# A nanobody against the helices and strand edge of prefoldin subunit 6

The site on prefoldin subunit 6 from Wallemia posed a problem of mixed chemistry. Nonpolar side chains lay among acidic and basic ones on its helices, beside a strand with backbone groups available for hydrogen bonding. A binder had to cover greasy surface without leaving the neighbouring polar groups buried and unpaired. All structures and outcomes here were computed, and none was tested by experiment.

The target sequence: MDTEYQQLTQNLDNLVEVRQKLQVQFNENNQVKDEFNKLTPNNTIYKLVGPALVEQDQHESKLNVEKRLDFIKSEIDRTESEIESGQKTIQSIQQSISQQTQQESTE

The starting nanobody: QLQLVESGGGLVQAGGSMRLSCAASGFSNPDGMGWHRQAPGKQRELVAKIIDDGTDQDDSVKGRFTISRDNTKNTVYLQMNSLKVEDTAVYYCAALRMLGDYLFGYWGQGTQVTVSS

Predicted complex (target, then binder):
């Protein structure tokens, strides 16, 4: 009884943690996108590839960051849907327990 | 706007001293700052750098140039002592900012330093 409820609440807590980590990733990559929007052609950008800094094309890099943001957003949306479903399941269980407890008390 | 603005350049006699300043505006914590110089007909070369999660200031020119940083103002300084005619160049401030897996490089417009004999 309490074990099933505990497993459901633990899974919901895990989903919330995943969603929060995704939000941090989104915020970080959004800062990167905002930085690309501020660049001029005289600015340089690099990426660490193994031990080397490799110069990157500004336009291509911005497009890659935008694609990464789109992916992260879709993952957040999916996780939020799972959280909503889990919340509804827990609420249904809570209602069933309250109804059963009320019946036992009037017995 | 993200900008690096150099100041303090000009004409100085050999053996003299000069202090360059570089203010970063629109930056909220550059990961590194430094100075490069370019003499006529030569390639731009690194002079001094400071990279900061700690106090790493050992890129100063030994005995003559010292780099320092005021973190509260996002300003870097280059103290140049015992100047030589060979130090004549345009001095450029540079800043590095790491965001995610990208390293962004910024340059100032440069300030002329002329050392006369």
């Amino acid at each position: 009884m309490d074990t099933e409820y505990q497993q459901l609440t633990q899974n919901l807590d895990n989903l919330v943690e995943v969603r929060q980590k995704l939000q941090v990733q989104f915020n970080e990559n959004n800062q990167v996108k905002d930085e690309f929007n501020k660049l001029t052609p005289n600015n340089t950008i690099y990426k660490l590839v193994g031990p080397a800094l490799v110069e990157q094309d500004q336009h291509e890099s911005k497009l890659n960051v935008e694609k990464r943001l789109d992916f992260i957003k879709s993952e957040i949306d999916r996780t939020e849907s799972e959280i909503e479903s889990g919340q509804k399941t827990i609420q249904s269980i809570q209602q069933s327990i309250s109804q059963q407890t009320q019946q036992e008390s009037t017995e | 706007q993200l900008q690096l603005v150099e100041s303090g350049g000009g004409l100085v006699q050999a053996g003299g001293s000069m202090r360059l300043s570089c203010a970063a505006s629109g930056f909220s914590n550059p990961d590194g700052m430094g100075w490069h110089r370019q003499a006529p007909g030569k390639q731009r070369e690194l002079v001094a750098k400071i990279i900061d999660d700690g106090t790493d200031q050992d890129d100063s020119v030994k005995g003559r140039f010292t780099i320092s940083r005021d973190n509260t103002k996002n300003t870097v300084y280059l103290q140049m002592n015992s100047l030589k005619v060979e130090d004549t160049a345009v001095y450029y401030c540079a800043a590095l900012r790491m965001l995610g897996d990208y390293l962004f490089g910024y340059w100032g417009q440069g300030t002329q330093v002329t050392v006369s004999s």

Numbering ran sequentially along each chain, without an antibody scheme. The starting nanobody engaged through its CDR3 loop. Binder L103 and G105 paired their backbones with target Y46 and T44, while binder Y102 and F104 lay against nonpolar residues around target F36. Salt bridges joined binder R97 to target E35, and binder D101 to target K47 and R68.

## The strand edge and the neighbouring helix

The first candidate changed G to E at position 105 and was more likely to bind, by the model. The glycine had offered only its backbone hydrogen bond to target T44. Glutamate kept that bond, rested against target T44 and Y46, and hydrogen-bonded to Y46, probably reinforcing the strand pairing. Elsewhere, binder D101 traded its salt bridge to target K47 for a backbone bond to L48, and binder R97 came near the like-charged target K38. This became the working design.

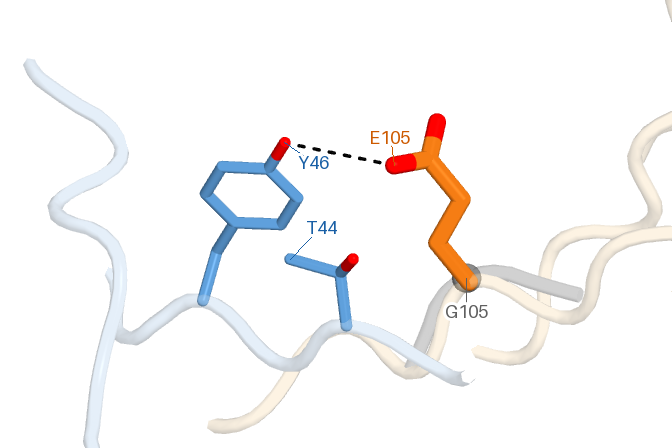
G to E at position 105, with the old side chain in gray, the new one in orange, and target T44 and Y46 in blue. Only one of the repeated predictions is pictured each time, with dashes for its possible hydrogen bonds; the text counts only contacts that most of the models share.

Next came G to L at position 100, which raised the predicted likelihood of binding. Where glycine had only grazed target V32, leucine covered E28, N29 and V32 along the helix, plausibly burying surface that had been left open. Binder M98 also settled against target L48, although binder R97 fitted less closely against target E35. The edit was kept.

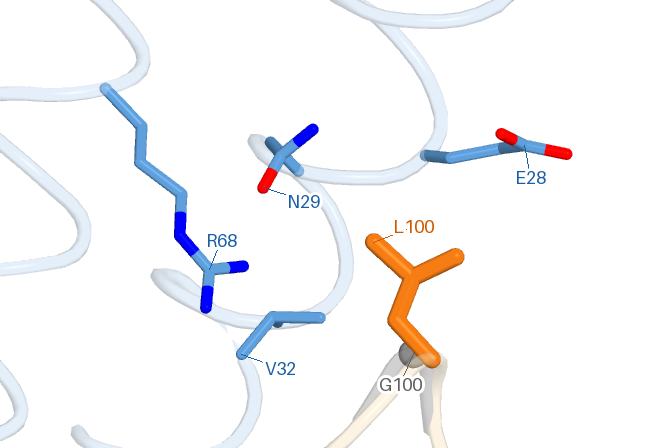
G to L at position 100, with target E28, N29, V32 and R68.

A candidate combining P to L at position 30, M to R at position 98 and F to V at position 104 was also more likely to bind, by the model. Position 30, in CDR1, had no lasting target contact either way, and R98 gave up methionine's contact with target L48. F104 had touched target V32, E35, F36, L39 and I45, whereas valine reached only L39. Among other shifts, binder L99 gained target F36, binder D101 recovered its bridge to target K47, and binder E105 gained a backbone hydrogen bond to target N43. The loop may have reseated, but no single edit could be credited. All three entered the working design.

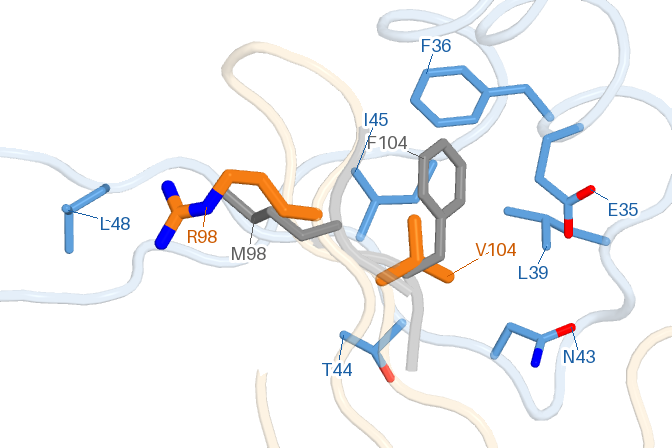
F to V at position 104 and M to R at position 98, with target residues including F36, L39 and L48.

## The end of CDR3 and the outer loops

Changing S to N at position 28, D to Y at position 56 and L to A at position 103 left the modelled chance of binding about the same. The first two positions stayed clear of the target. Alanine lost leucine's contact with target L53 but preserved the backbone bond to Y46, which needs no particular side chain. New contacts, including binder V104 with target F36, may have compensated. The edits were not kept.

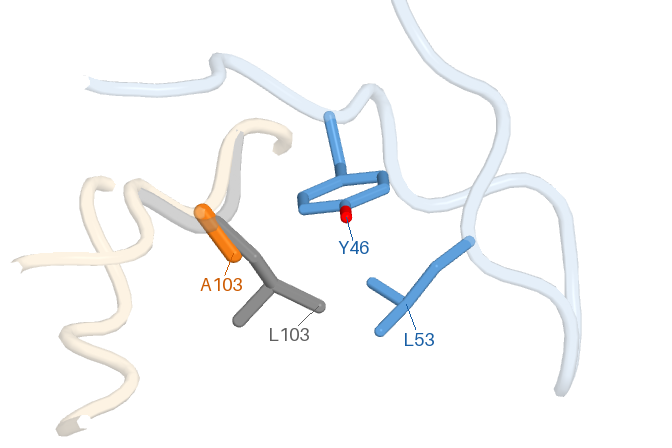
L to A at position 103, with target Y46 and L53.

With Y to L at position 106, the model judged the nanobody far less likely to bind. Tyrosine had hydrogen-bonded to target E35 and leaned on L39, while leucine touched N43 instead. Leucine has no hydroxyl to offer a carboxylate and a shorter reach, which probably explained the loss. The working design retained tyrosine.

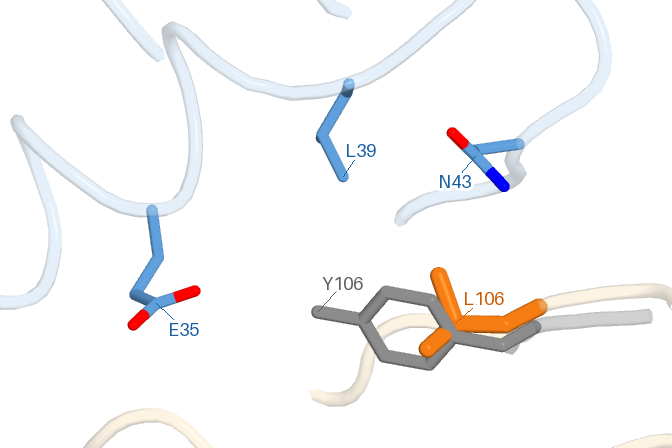
Y to L at position 106, with target E35, L39 and N43.

On its own, D to Y at position 56 made predicted binding neither more nor less likely. Neither residue at this CDR2 position held a contact with the target, and the edit was set aside.

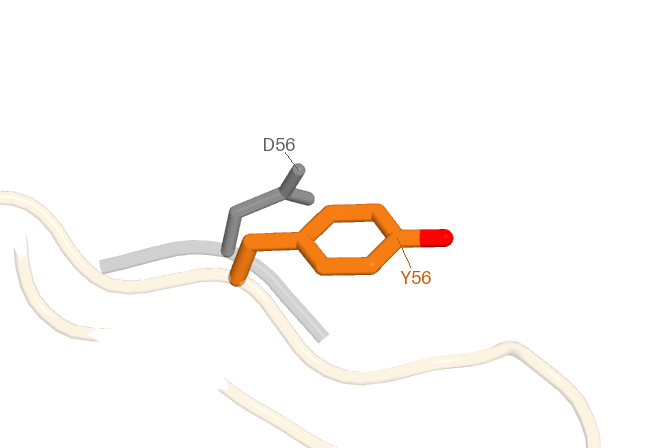
D to Y at position 56, with no target residue near enough to draw.

## The helical face

The candidate with L to W at position 99 was about as likely to bind as the working design, by the model. Leucine had lain across target V32, E35 and F36, and tryptophan exchanged F36 for Q31. Binder R97 lost its salt bridge to target E35, and binder Y106 lost touch with target L39. The larger ring seemed to redistribute contacts without net benefit, so leucine stayed.

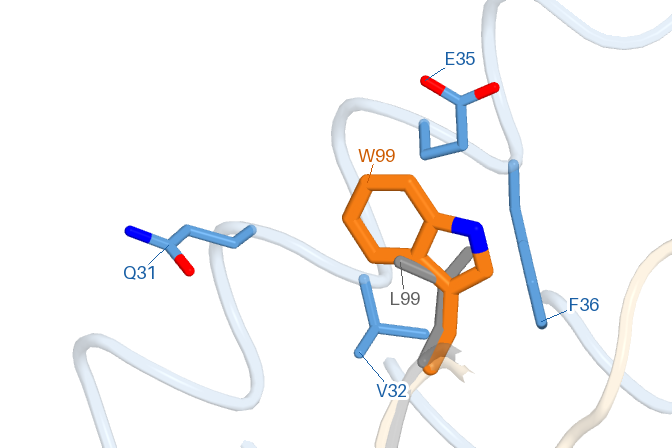
L to W at position 99, with target Q31, V32, E35 and F36.

Switching L to I at position 100 left the prediction essentially unchanged. Isoleucine covered the same target E28, N29 and V32, and binder W107 gained a hydrogen bond to the backbone of target N42. The helix apparently accepted either branching pattern, and the edit was not adopted.

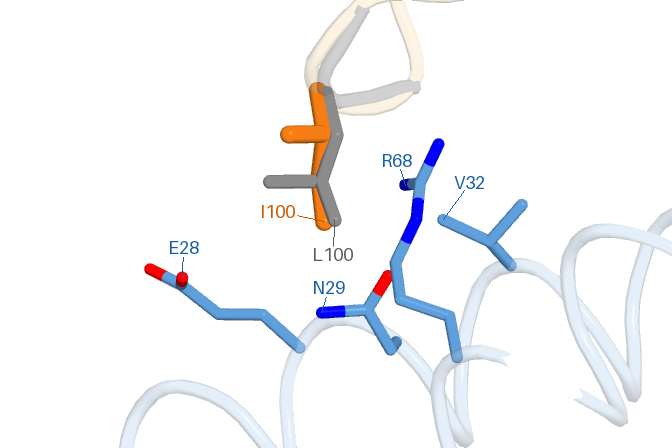
L to I at position 100, with target E28, N29, V32 and R68.

After Y to F at position 102, binding was about equally likely in the model. Both rings contacted target F36, I45, K47 and V65, with phenylalanine dropping S61 and adding V32 and R68. This suggested that the ring did the work and the hydroxyl was dispensable. The working design kept Y102.

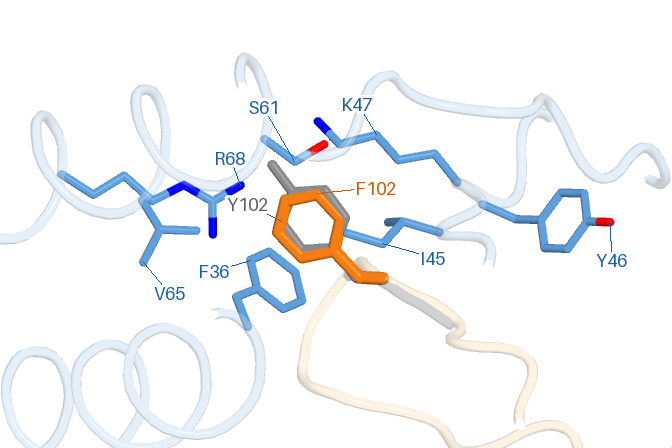
Y to F at position 102, with target residues including F36, I45, S61 and V65.

## Along the strand pairing

Another candidate combined S to N at position 28, Q to Y at position 57 and L to A at position 103, with no real change in its computed likelihood of binding. The CDR1 and CDR2 positions did not engage the target. Alanine again kept the backbone bond to target Y46 and lost L53, while binder D101 gained a backbone bond to target L48. The side chain at 103 thus appeared to matter less than its backbone. None of these edits was carried forward.

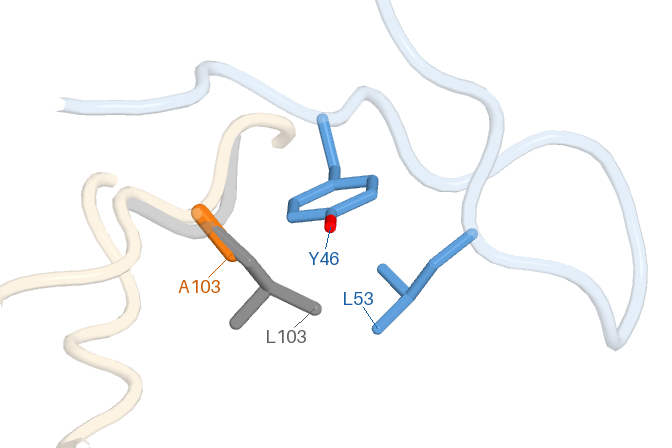
L to A at position 103, beside target Y46 and L53.

Changing V to D at position 104 made binding far less likely, by the model. Aspartate still touched target L39, but binder Y106 lost its hydrogen bond to target E35. A carboxylate is costly to strip of water, and this one sat beside a nonpolar patch and near the acidic target E35. Those penalties probably outweighed the contacts gained by binder R97 and D101, and valine remained.

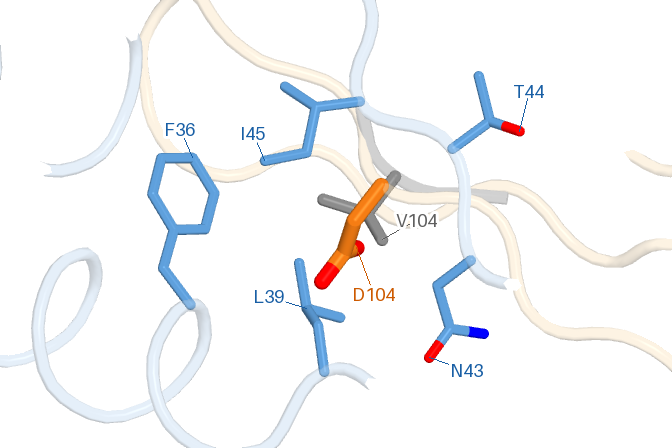
V to D at position 104, with target F36, L39, N43, T44 and I45.

The model rated D to E at position 101 about as likely to bind as the working design. Aspartate had formed salt bridges with target K47 and R68. The longer glutamate bridged to R68 and merely rested against K47, while binder L99 lost contact with target F36. Either acid seemed to suit this basic patch, and aspartate was retained.

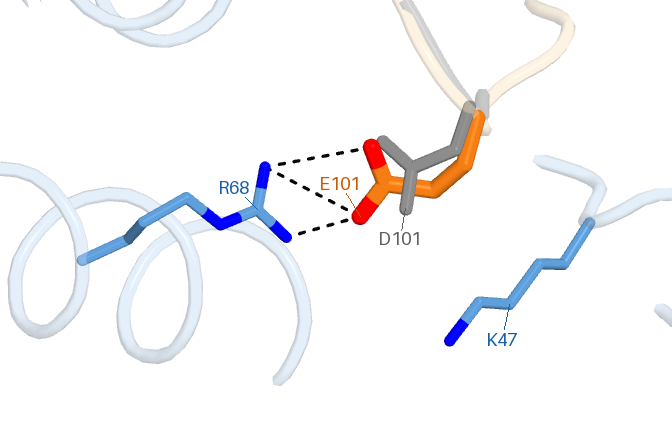
D to E at position 101, with target K47 and R68.

## Across the helices

Together, L to W at position 99, L to K at position 100 and Y to L at position 106 gave a candidate predicted to be much less likely to bind. Tryptophan again exchanged target F36 for Q31, and lysine kept leucine's helix contacts while adding a salt bridge to target E28. Binder L106 lost target E35 and L39 and only brushed N43. Since that edit had been very damaging alone, it was the likeliest cause, and the new salt bridge did not rescue it. The set was dropped.

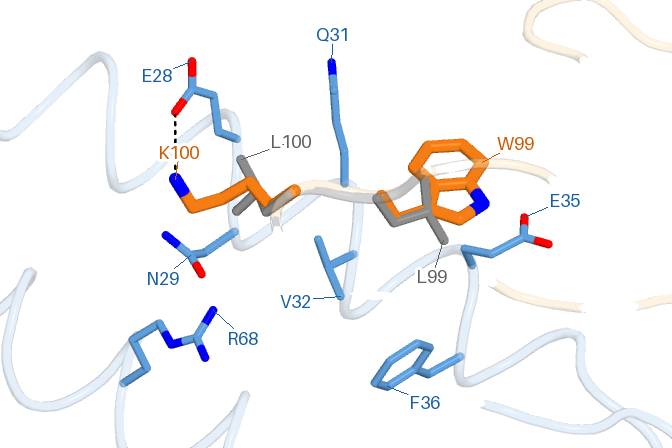
L to K at position 100 and L to W at position 99, with target residues including E28, Q31, V32 and E35.

The combination of L to Y at position 100, Y to R at position 102 and V to T at position 104 sharply lowered the modelled likelihood of binding. Binder Y100 reached only target N29. Arginine surrendered the ring contacts at 102 and brought a positive charge close to target R68. Threonine still touched target L39, but binder L99 lost target E35 and F36. Lost burial and charge repulsion were plausible causes, though the edits could not be separated. The working design stood.

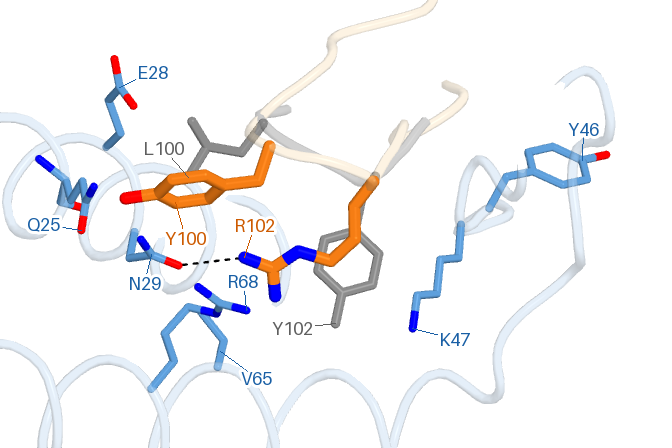
Y to R at position 102 and L to Y at position 100, with target residues including N29, K47, V65 and R68.

A candidate carrying R to Y at position 97, L to K at position 99 and Y to L at position 102 was far less likely to bind, by the model. Binder Y97 lost the salt bridge to target E35, and binder K99 kept target V32 and E35 but not F36. Leucine at 102 held target F36, I45 and K47 without reaching S61 or V65, and binder D101 lost its bridge to target K47. Thinner nonpolar coverage and fewer charge pairs may both have contributed. These edits were discarded.

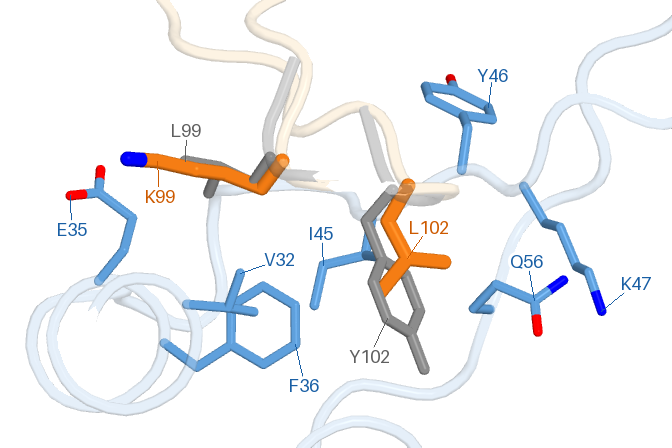
Y to L at position 102 and L to K at position 99, with target residues including V32, E35, F36 and I45.

With R to Y at position 97, L to F at position 99 and L to I at position 100, predicted binding was about as likely as for the working design. The salt bridge to target E35 disappeared again. Phenylalanine touched target V32 and E35 but not F36, and isoleucine preserved the contacts at 100. The R97 bridge therefore looked dispensable here, which pointed toward K99, L102 or both in the preceding loss. The working design was unchanged.

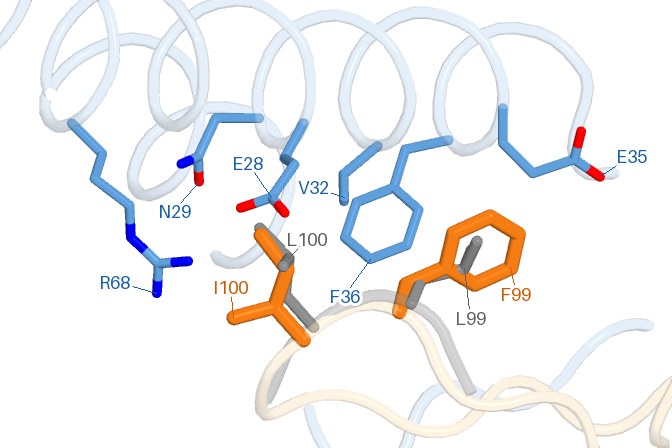
L to I at position 100 and L to F at position 99, with target residues including E28, N29, V32 and E35.

## The whole interface

The best design overall was the third candidate, which carried L30, R98, L100, V104 and E105. By the model, it was far more likely to bind than the starting nanobody, and its interface was predicted with confidence.

Its sequence: QLQLVESGGGLVQAGGSMRLSCAASGFSNLDGMGWHRQAPGKQRELVAKIIDDGTDQDDSVKGRFTISRDNTKNTVYLQMNSLKVEDTAVYYCAALRRLLDYLVEYWGQGTQVTVSS

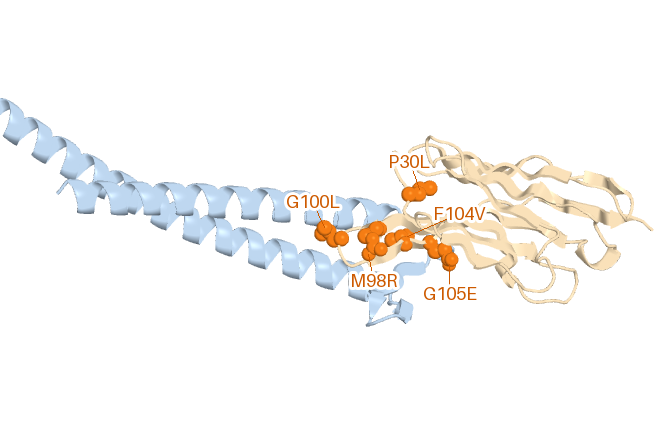
The final complex, with the target in pale blue, the binder in pale orange and side chains that differ from the start as orange spheres.

The predictions favored a CDR3 that paired with the target strand through the backbones of binder positions 103 and 105, with glutamate at 105 also engaging target Y46. Against the helices, they favored leucine or isoleucine at binder position 100, an aromatic ring at 102, and a tyrosine at 106 able to hydrogen-bond to target E35. Binder position 99 accepted several large nonpolar side chains, valine served at 104, and either acid at 101 complemented target K47 and R68. Edits outside CDR3 showed no benefit of their own. The clearest things to avoid were an acid at 104 and leucine in place of Y106. Replacing the ring at 102 also looked unfavorable, although that evidence came only from combined edits.